# Reading a minibinder's interface with Endonuclease III

The binder covers a largely helical surface of Endonuclease III from the PVC group, where nonpolar side chains lie among charged ones and loops run along the edges. It is a 74-residue minibinder with two helices.

Target sequence: MFPVAECALHHESAFQLLVATILSAQCTDERVNMATPELFQKYPDAATLAESRQEDVEAIVKPLGFFRNKASNIRAMAASLVERFEGNVPQCLDDLVTLPGVGRKTASVVLGTWFGIPSGVVVDTHVRRISNLLGLTTSQNPEIIERDLMQLLPKKDWINFSHRIIHHGRRTCIARRPRCTDCDLLPMCPRVGLPPIHE

Starting binder: QSERERELEELLYRASDILFIMRVRLKKYEREFREKARRGEASPKDEEEYERFRRAFEESPERVIRKVLRRLRQ

Here is the predicted structure of the unmutated complex.
């Protein structure tokens, strides 16, 4: 069965996803998911979190590490949502990255996962490797690879590209030994950097 | 959900991925060839290679579909 969940962080709203994503910095998704049920029970929306006490939030997120900064960031982020966006999570990258604790990566996760709005092409180890093998980029830098792919792909394909490349990398284009003789892409693949196929 | 149904789903997903990636690779090749041609650097050999690539791409969806159909008959 094909896995159904796109994001391992539990959430029931854009706000919850944004909070969980901020908390996931240098922390496992599993560990974040252990803390967020209590956090979201007490502070279900931006208004309630904005009015919280720092020490109460710290106590809930203490197991996550960097908890003082994480608590401060999510409280400040919530306050900013209330002040600037009527308590709603904005649907554009430029607005999201102005929120405390929210960088481009966090903003892209929220836009893609909750709103279905592609803000870029996700570049993981599969995408980096296979995009180079296919001659779609010549860089090893994820930011440059992302730009190369965004220029090549229509916006509607940015999310799907990453998913399909990852799936292909897990099944056929294996990092240790790509299965090129069994690969239907072989007639069209330049196999950049791979040795020639014998007979 | 039966084992055969899971196998067929996987086959369809892989075929779908291949066809998508083929289109992306074709777009990249076209862009590179057009840029080379614009700079006056495309030789007749380059044009022949590009046309062979286009023909291979045009035939690939049917080949992939035939492969899927053969598996369905087994």
């Amino acid at each position: 069965m094909f896995p159904v969940a796109e994001c391992a962080l539990h959430h029931e709203s854009a706000f919850q996803l944004l909070v969980a994503t901020i908390l996931s910095a240098q922390c496992t998704d599993e560990r974040v998911n252990m803390a967020t049920p209590e956090l979201f029970q007490k502070y279900p929306d931006a208004a309630t979190l904005a009015e919280s006490r720092q020490e109460d939030v710290e106590a809930i997120v203490k197991p996550l590490g960097f908890f003082r900064n994480k608590a401060s960031n999510i409280r400040a982020m919530a306050a900013s949502l209330v002040e600037r966006f009527e308590g709603n999570v904005p649907q554009c990258l430029d607005d999201l990255v102005t929120l405390p604790g929210v960088g481009r990566k966090t903003a892209s996760v929220v836009l893609g996962t909750w709103f279905g709005i592609p803000s870029g092409v996700v570049v993981d180890t599969h995408v980096r490797r296979i995009s180079n093998l296919l001659g779609l980029t010549t860089s090893q830098n994820p930011e440059i690879i992302e730009r190369d792919l965004m220029q090549l792909l229509p916006k509607k394909d940015w999310i799907n590209f990453s998913h399909r490349i990852i799936h292909h990398g897990r099944r056929t284009c294996i990092a240790r030994r790509p299965r090129c003789t069994d690969c239907d892409l072989l007639p069209m693949c330049p196999r950049v950097g791979l040795p020639p196929i014998h007979e | 959900q039966s084992e055969r149904e899971r196998e067929l789903e996987e086959l369809l997903y892989r075929a779908s991925d291949i066809l998508f990636i083929m289109r992306v690779r074709l777009k990249k090749y076209e862009r590179e060839f057009r840029e080379k041609a614009r700079r006056g650097e495309a030789s007749p050999k380059d044009e022949e290679e590009y046309e062979r690539f286009r023909r291979a791409f045009e035939e690939s969806p049917e080949r992939v579909i035939r492969k899927v159909l053969r598996r369905l008959r087994q």

Each round makes substitutions in the working design, the best binder so far, and is judged against it. All structures and binding effects here are computed, and only experiments could confirm them.

## Round 1: I21N/E32R

In the binder's first helix, I21 packs against target I165, H168 and L185, while E32 grazes target G135. What does I21N/E32R do?

It is predicted to be strongly deleterious, leaving no reliable binding pose. Asparagine probably suits this largely nonpolar patch poorly, though E32R may contribute.

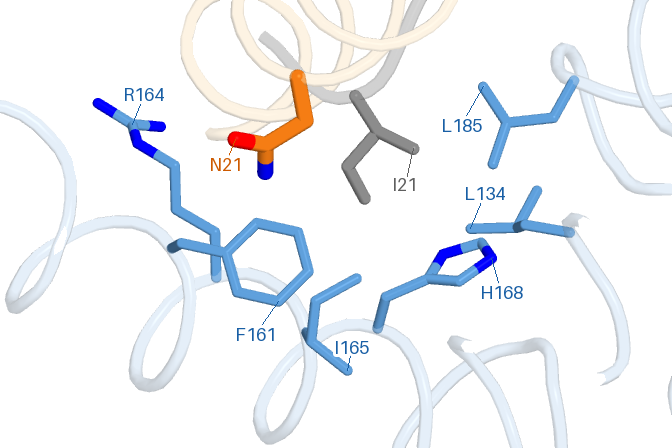
I21N laid onto the earlier pose near target I165, H168 and L185, with the old side chain gray, the new one orange and target residues blue. In every panel, a dashed line is a polar contact in that particular model; a bond that most other predictions lack is treated as absent in the text.

## Round 2: R6E/S16L

Binder R6 has no steady target contact, and S16 hydrogen-bonds to target R164. How does R6E/S16L fare?

The pair is predicted to be neutral, so the working design stays. E6 makes no steady contact and L16 only brushes R164, suggesting that the serine's hydrogen bonding is dispensable here.

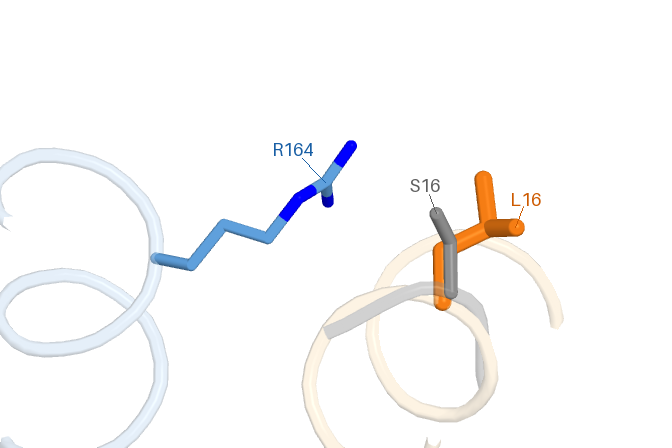
S16L beside target R164.

## Round 3: V24I/F57M

Binder V24 sits against target L136, L152, L153 and F161, and F57, on the second helix, against target M188. What follows when V24I/F57M exchanges nonpolar for nonpolar?

The modelled interaction gets weaker. M57 still meets M188, but I24 retains only L136 and L153. The extra carbon may fit awkwardly, although either substitution could be responsible.

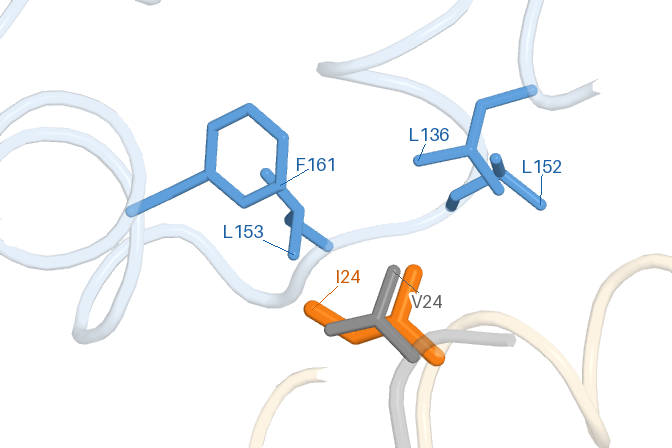
V24I among target L136, L152, L153 and F161.

## Round 4: E10D/I21D

Binder E10 forms a salt bridge with target R171, and I21 lies on target I165, H168 and L185. What happens with aspartate at both positions, E10D/I21D?

This is a far poorer predicted binder, with no dependable pose. Burying a charge at 21 is the likely cost, echoing the asparagine of round 1, and the shorter D10 might also struggle to reach R171.

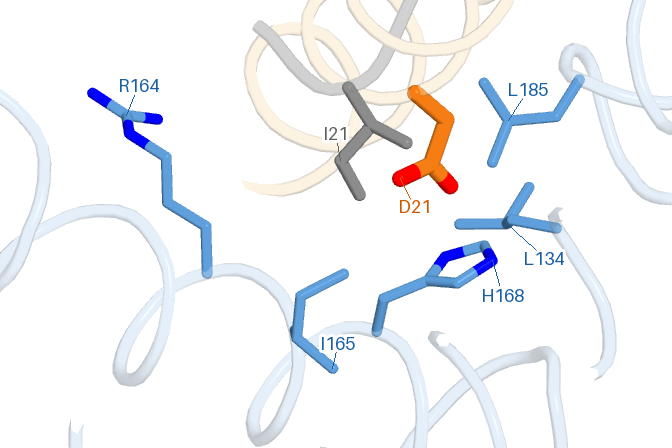
I21D laid onto the earlier pose near target I165, H168 and L185.

## Round 5: Y13F/F20Y

Binder Y13 touches target F2, while F20 packs against target D157, F161 and R164. Y13F/F20Y removes one hydroxyl and adds another. How much does that matter?

The modelled interaction gets much weaker. F13 leaves F2 and just skims target H167, whereas Y20 keeps its neighbours and adds a hydrogen bond to D157. These contacts do not readily explain so large a drop.

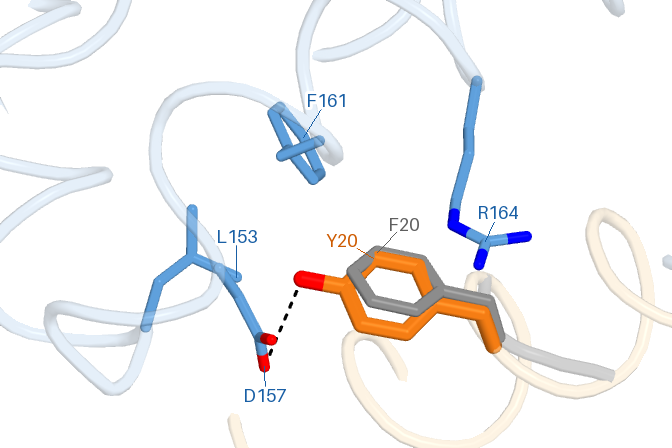
F20Y with target L153, D157, F161 and R164.

## Round 6: M22W/R25I/K27F

Binder M22 rests on target D184, L185 and M188, and K27 on target L152. Binder R25 contacts target M188 and P190 and hydrogen-bonds to the M188 backbone. Where does M22W/R25I/K27F lead?

It yields a poorer predicted binder. W22 and I25 touch only M188, while F27 stays on L152. Binder K28 gains a hydrogen bond to the target G135 backbone, apparently too little to offset the lost packing and arginine hydrogen bond.

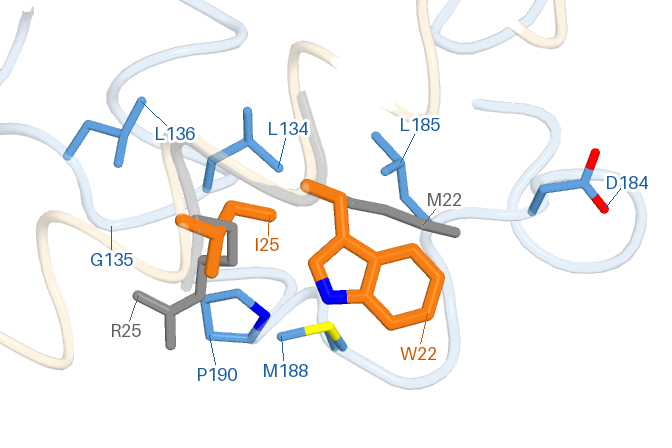
R25I and M22W near target D184, L185, M188 and P190.

## Round 7: Q1Y/R31Y

Binder Q1 has no steady target contact, while R31 packs on target L152 and hydrogen-bonds to the backbone of target Q151. What is the effect of Q1Y/R31Y?

It is predicted to be deleterious. Neither tyrosine holds a steady contact, so losing the arginine's long reach to a backbone carbonyl is the likelier cause.

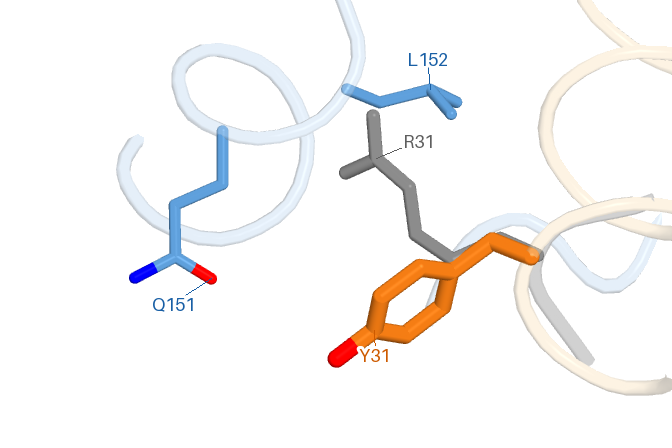
R31Y beside target Q151 and L152.

## Round 8: Q1T/E10N/K67L

Binder E10 and K67 form salt bridges with target R171 and D184, respectively, and Q1 has no regular partner. How does the complex respond to Q1T/E10N/K67L?

Predicted binding weakens sharply, and no trustworthy pose emerges. Neutral side chains cannot form either bridge, a plausible cause, but the individual costs are unknown.

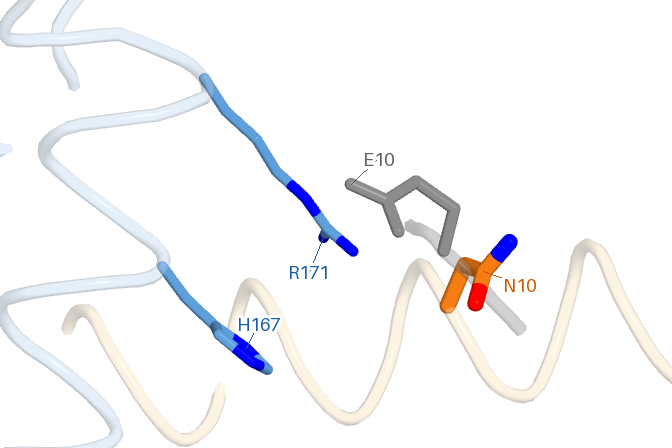
E10N near target H167 and R171.

## Round 9: S16I/K28R/F53L

Binder S16 hydrogen-bonds to target R164, K28 lies along target L136 and L152, and F53 touches target M188. What comes of S16I/K28R/F53L?

The set is predicted to be strongly deleterious, and the pose becomes uncertain. Leucine was tolerated at 16, so lost hydrogen bonding alone is an unlikely explanation. Isoleucine's branching, arginine's bulk or the missing aromatic ring could each matter.

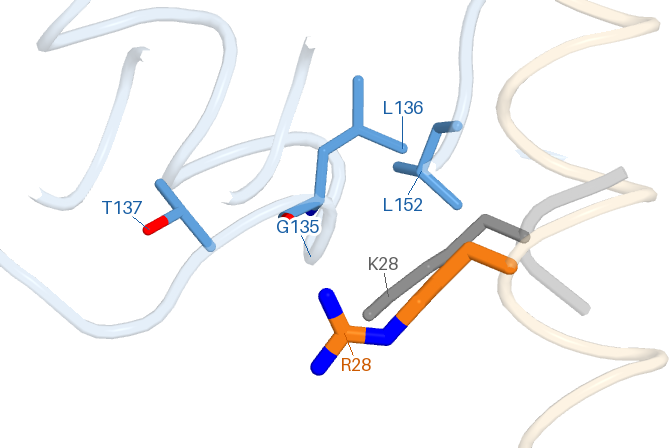
K28R near target G135, L136, T137 and L152.

## Round 10: K27P/K28P

Both K27 and K28, in the binder's first helix, pack against target L152, and K28 also reaches target L136. What does K27P/K28P do?

A far poorer predicted binder results, without a credible pose. Proline lacks the amide hydrogen that helical hydrogen bonding requires, so two in succession probably distort the helix.

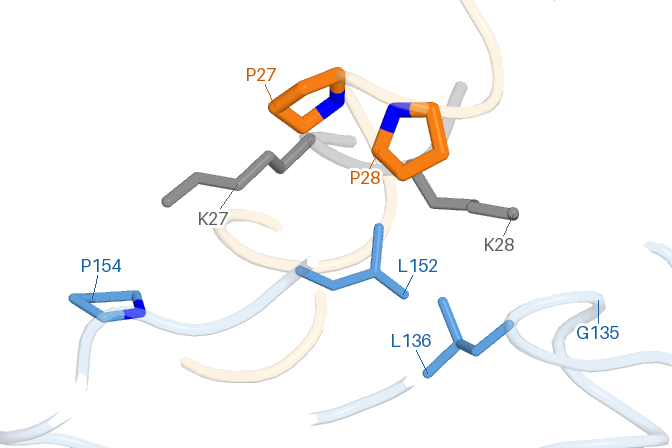
K28P and K27P near target L136 and L152.

## Round 11: F20W/R25H

Binder F20 contacts target D157, F161 and R164, while R25 spans target M188 and P190. How do the rings introduced by F20W/R25H fare?

The modelled interaction gets much weaker, with no convincing pose. Tryptophan may be too large for its site, and histidine too short to replace arginine's hydrogen bond to the M188 backbone.

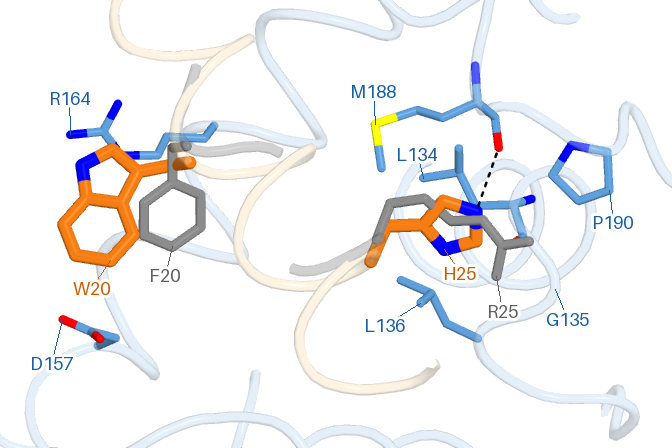
R25H and F20W with target D157, R164, M188 and P190.

## Round 12: F20N/K67R

Binder F20 packs on target D157, F161 and R164, and K67 pairs with target D184. F20N/K67R shrinks the first and keeps the second's charge. What is the result?

It is predicted to be highly deleterious. N20 touches only R164, and R67 finds no steady partner. The binder shifts, losing its E10 bridge to target R171 and an S16 hydrogen bond to R164. The aromatic ring may help hold the helix in place.

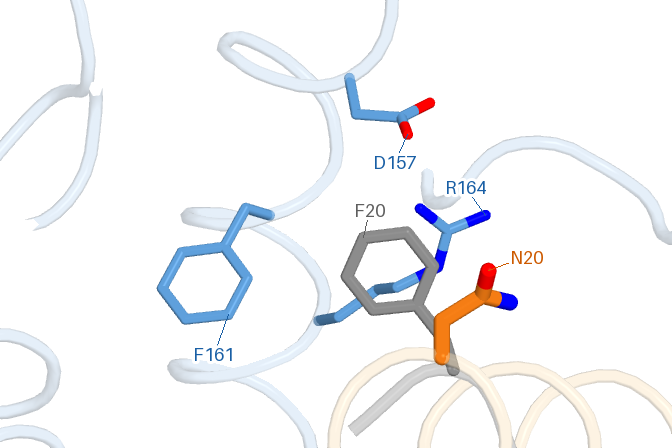
F20N beside target D157, F161 and R164.

## Round 13: E10N/R25E/K67Q

Binder E10 and K67 pair with target R171 and D184, while R25 hydrogen-bonds to the target M188 backbone. What happens when E10N/R25E/K67Q alters all three charges?

The variant is a much poorer predicted binder, and its placement is unresolved. Neither salt bridge can form, and glutamate cannot donate a hydrogen bond to a backbone carbonyl, so the losses probably compound.

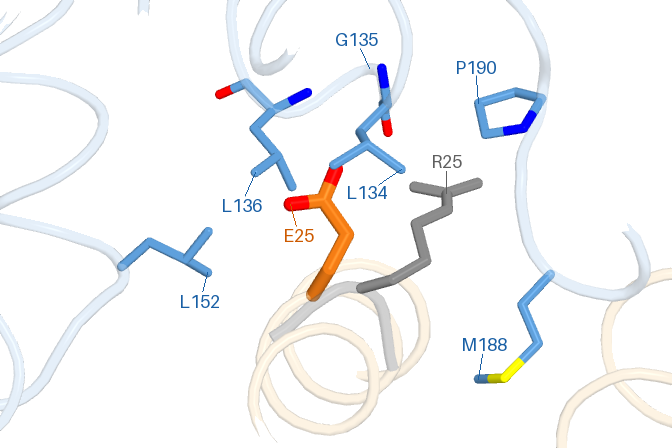
R25E laid onto the earlier pose near target M188 and P190.

## Round 14: I18M/I21F

Binder I18 touches target D184 and L185, and I21 touches target I165, H168 and L185. What do the side chains of I18M/I21F bring?

The modelled interaction gets stronger, and this variant becomes the working design. Both positions keep their partners, while M18 adds H168 and F21 adds target R164. Fuller nonpolar packing is the likely reason, consistent with rounds 1 and 4, though the two substitutions cannot be credited separately.

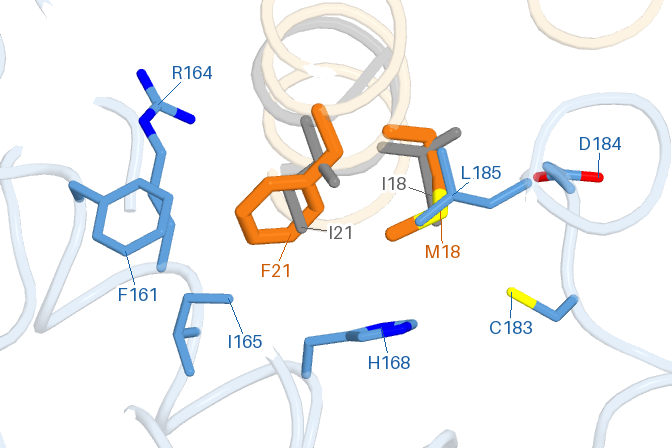
I21F and I18M with target R164, I165, H168, D184 and L185.

## Round 15: F20T/R31Y/F57E

In the new working design, F20 packs on target D157, F161 and R164, R31 hydrogen-bonds to the target Q151 backbone, and F57 rests on target M188. How does F20T/R31Y/F57E compare?

It is predicted to be strongly deleterious, with no well-defined pose. Threonine probably underfills the site at 20, while glutamate would put a charge against methionine. R31Y also featured in the weaker design of round 7.

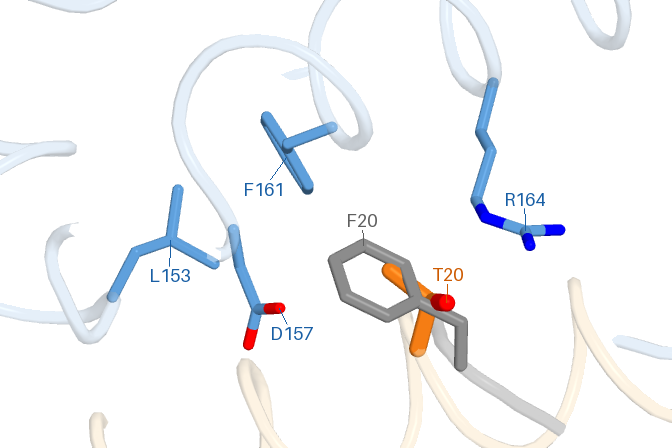
F20T near target L153, D157, F161 and R164.

## Round 16: R14H/M22L/P61V

Binder R14 now hydrogen-bonds to target T172, M22 packs on target D184, L185 and M188, and P61 has no steady target contact. What does R14H/M22L/P61V change?

The combination is predicted to be beneficial and is carried forward. H14 packs on target R171 and hydrogen-bonds to it and D184, while binder E10 loses its bridge to R171. L22 keeps L185 and M188, and binder L26 gains M188. V61 makes no steady contact but may stabilize the second helix. Histidine's new bonds could explain the gain, although no variant isolates them.

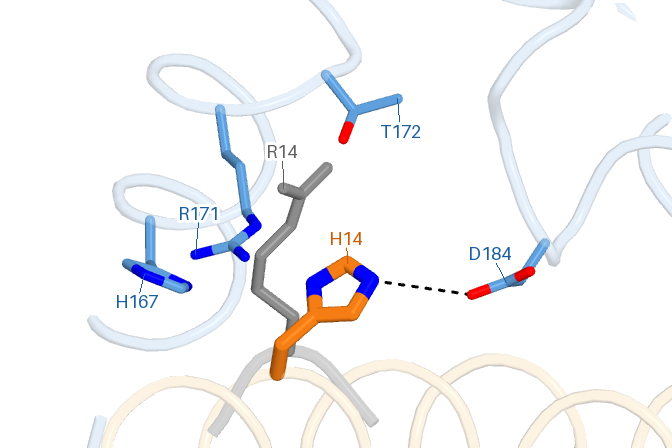
R14H among target H167, R171, T172 and D184.

## Round 17: Y13E/D17R/F57H

Binder Y13 now lacks a steady partner, D17 forms a salt bridge with target R164 and a hydrogen bond with target H167, and F57 touches target M188. What about Y13E/D17R/F57H?

This is a poorer predicted binder. E13 has no steady contact, and H57 stays on M188. R17 keeps a hydrogen bond to H167 but sets like charge against R164, a likely penalty. Binder H14, R25 and L26 also lose contacts.

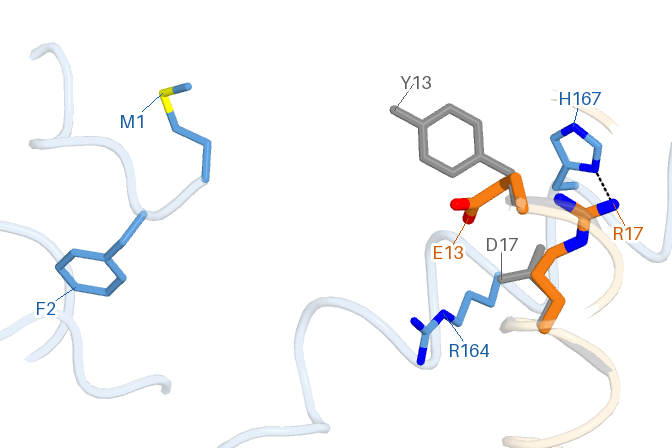
D17R and Y13E with target M1, F2, R164 and H167.

## What this target wants

The best design comes from round 16 and carries R14H/I18M/I21F/M22L/P61V. It is a far better predicted binder than the starting design, with a confidently modelled interface.

Final binder: QSERERELEELLYHASDMLFFLRVRLKKYEREFREKARRGEASPKDEEEYERFRRAFEESVERVIRKVLRRLRQ

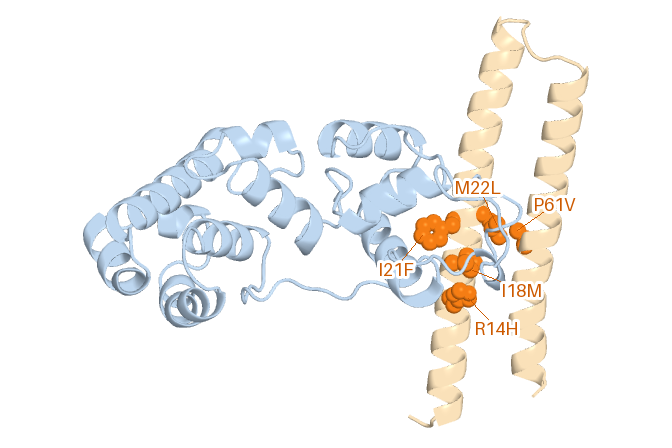
The final complex, with the target pale blue, the binder pale orange and side chains that differ from the start as orange spheres.

The predictions favor a nonpolar core on the binder's first helix: methionine at 18 and phenylalanine at 21 over target H168 and L185, phenylalanine at 20 against target F161, and valine at 24 by target L136, L152 and L153. Binder L22, L26, F53 and F57 gather around target M188.

Around this core, they favor matched polar partners: histidine at 14 for target R171 and D184, aspartate at 17 for target R164, lysine at 67 for target D184, and arginines at 25 and 31 for target backbone carbonyls.

Since substitutions came in groups, the cautions are inferences. The predictions argue against polar residues at 21, replacing F20 with anything tried here, positive charge facing target R164, and prolines within the contacting helix.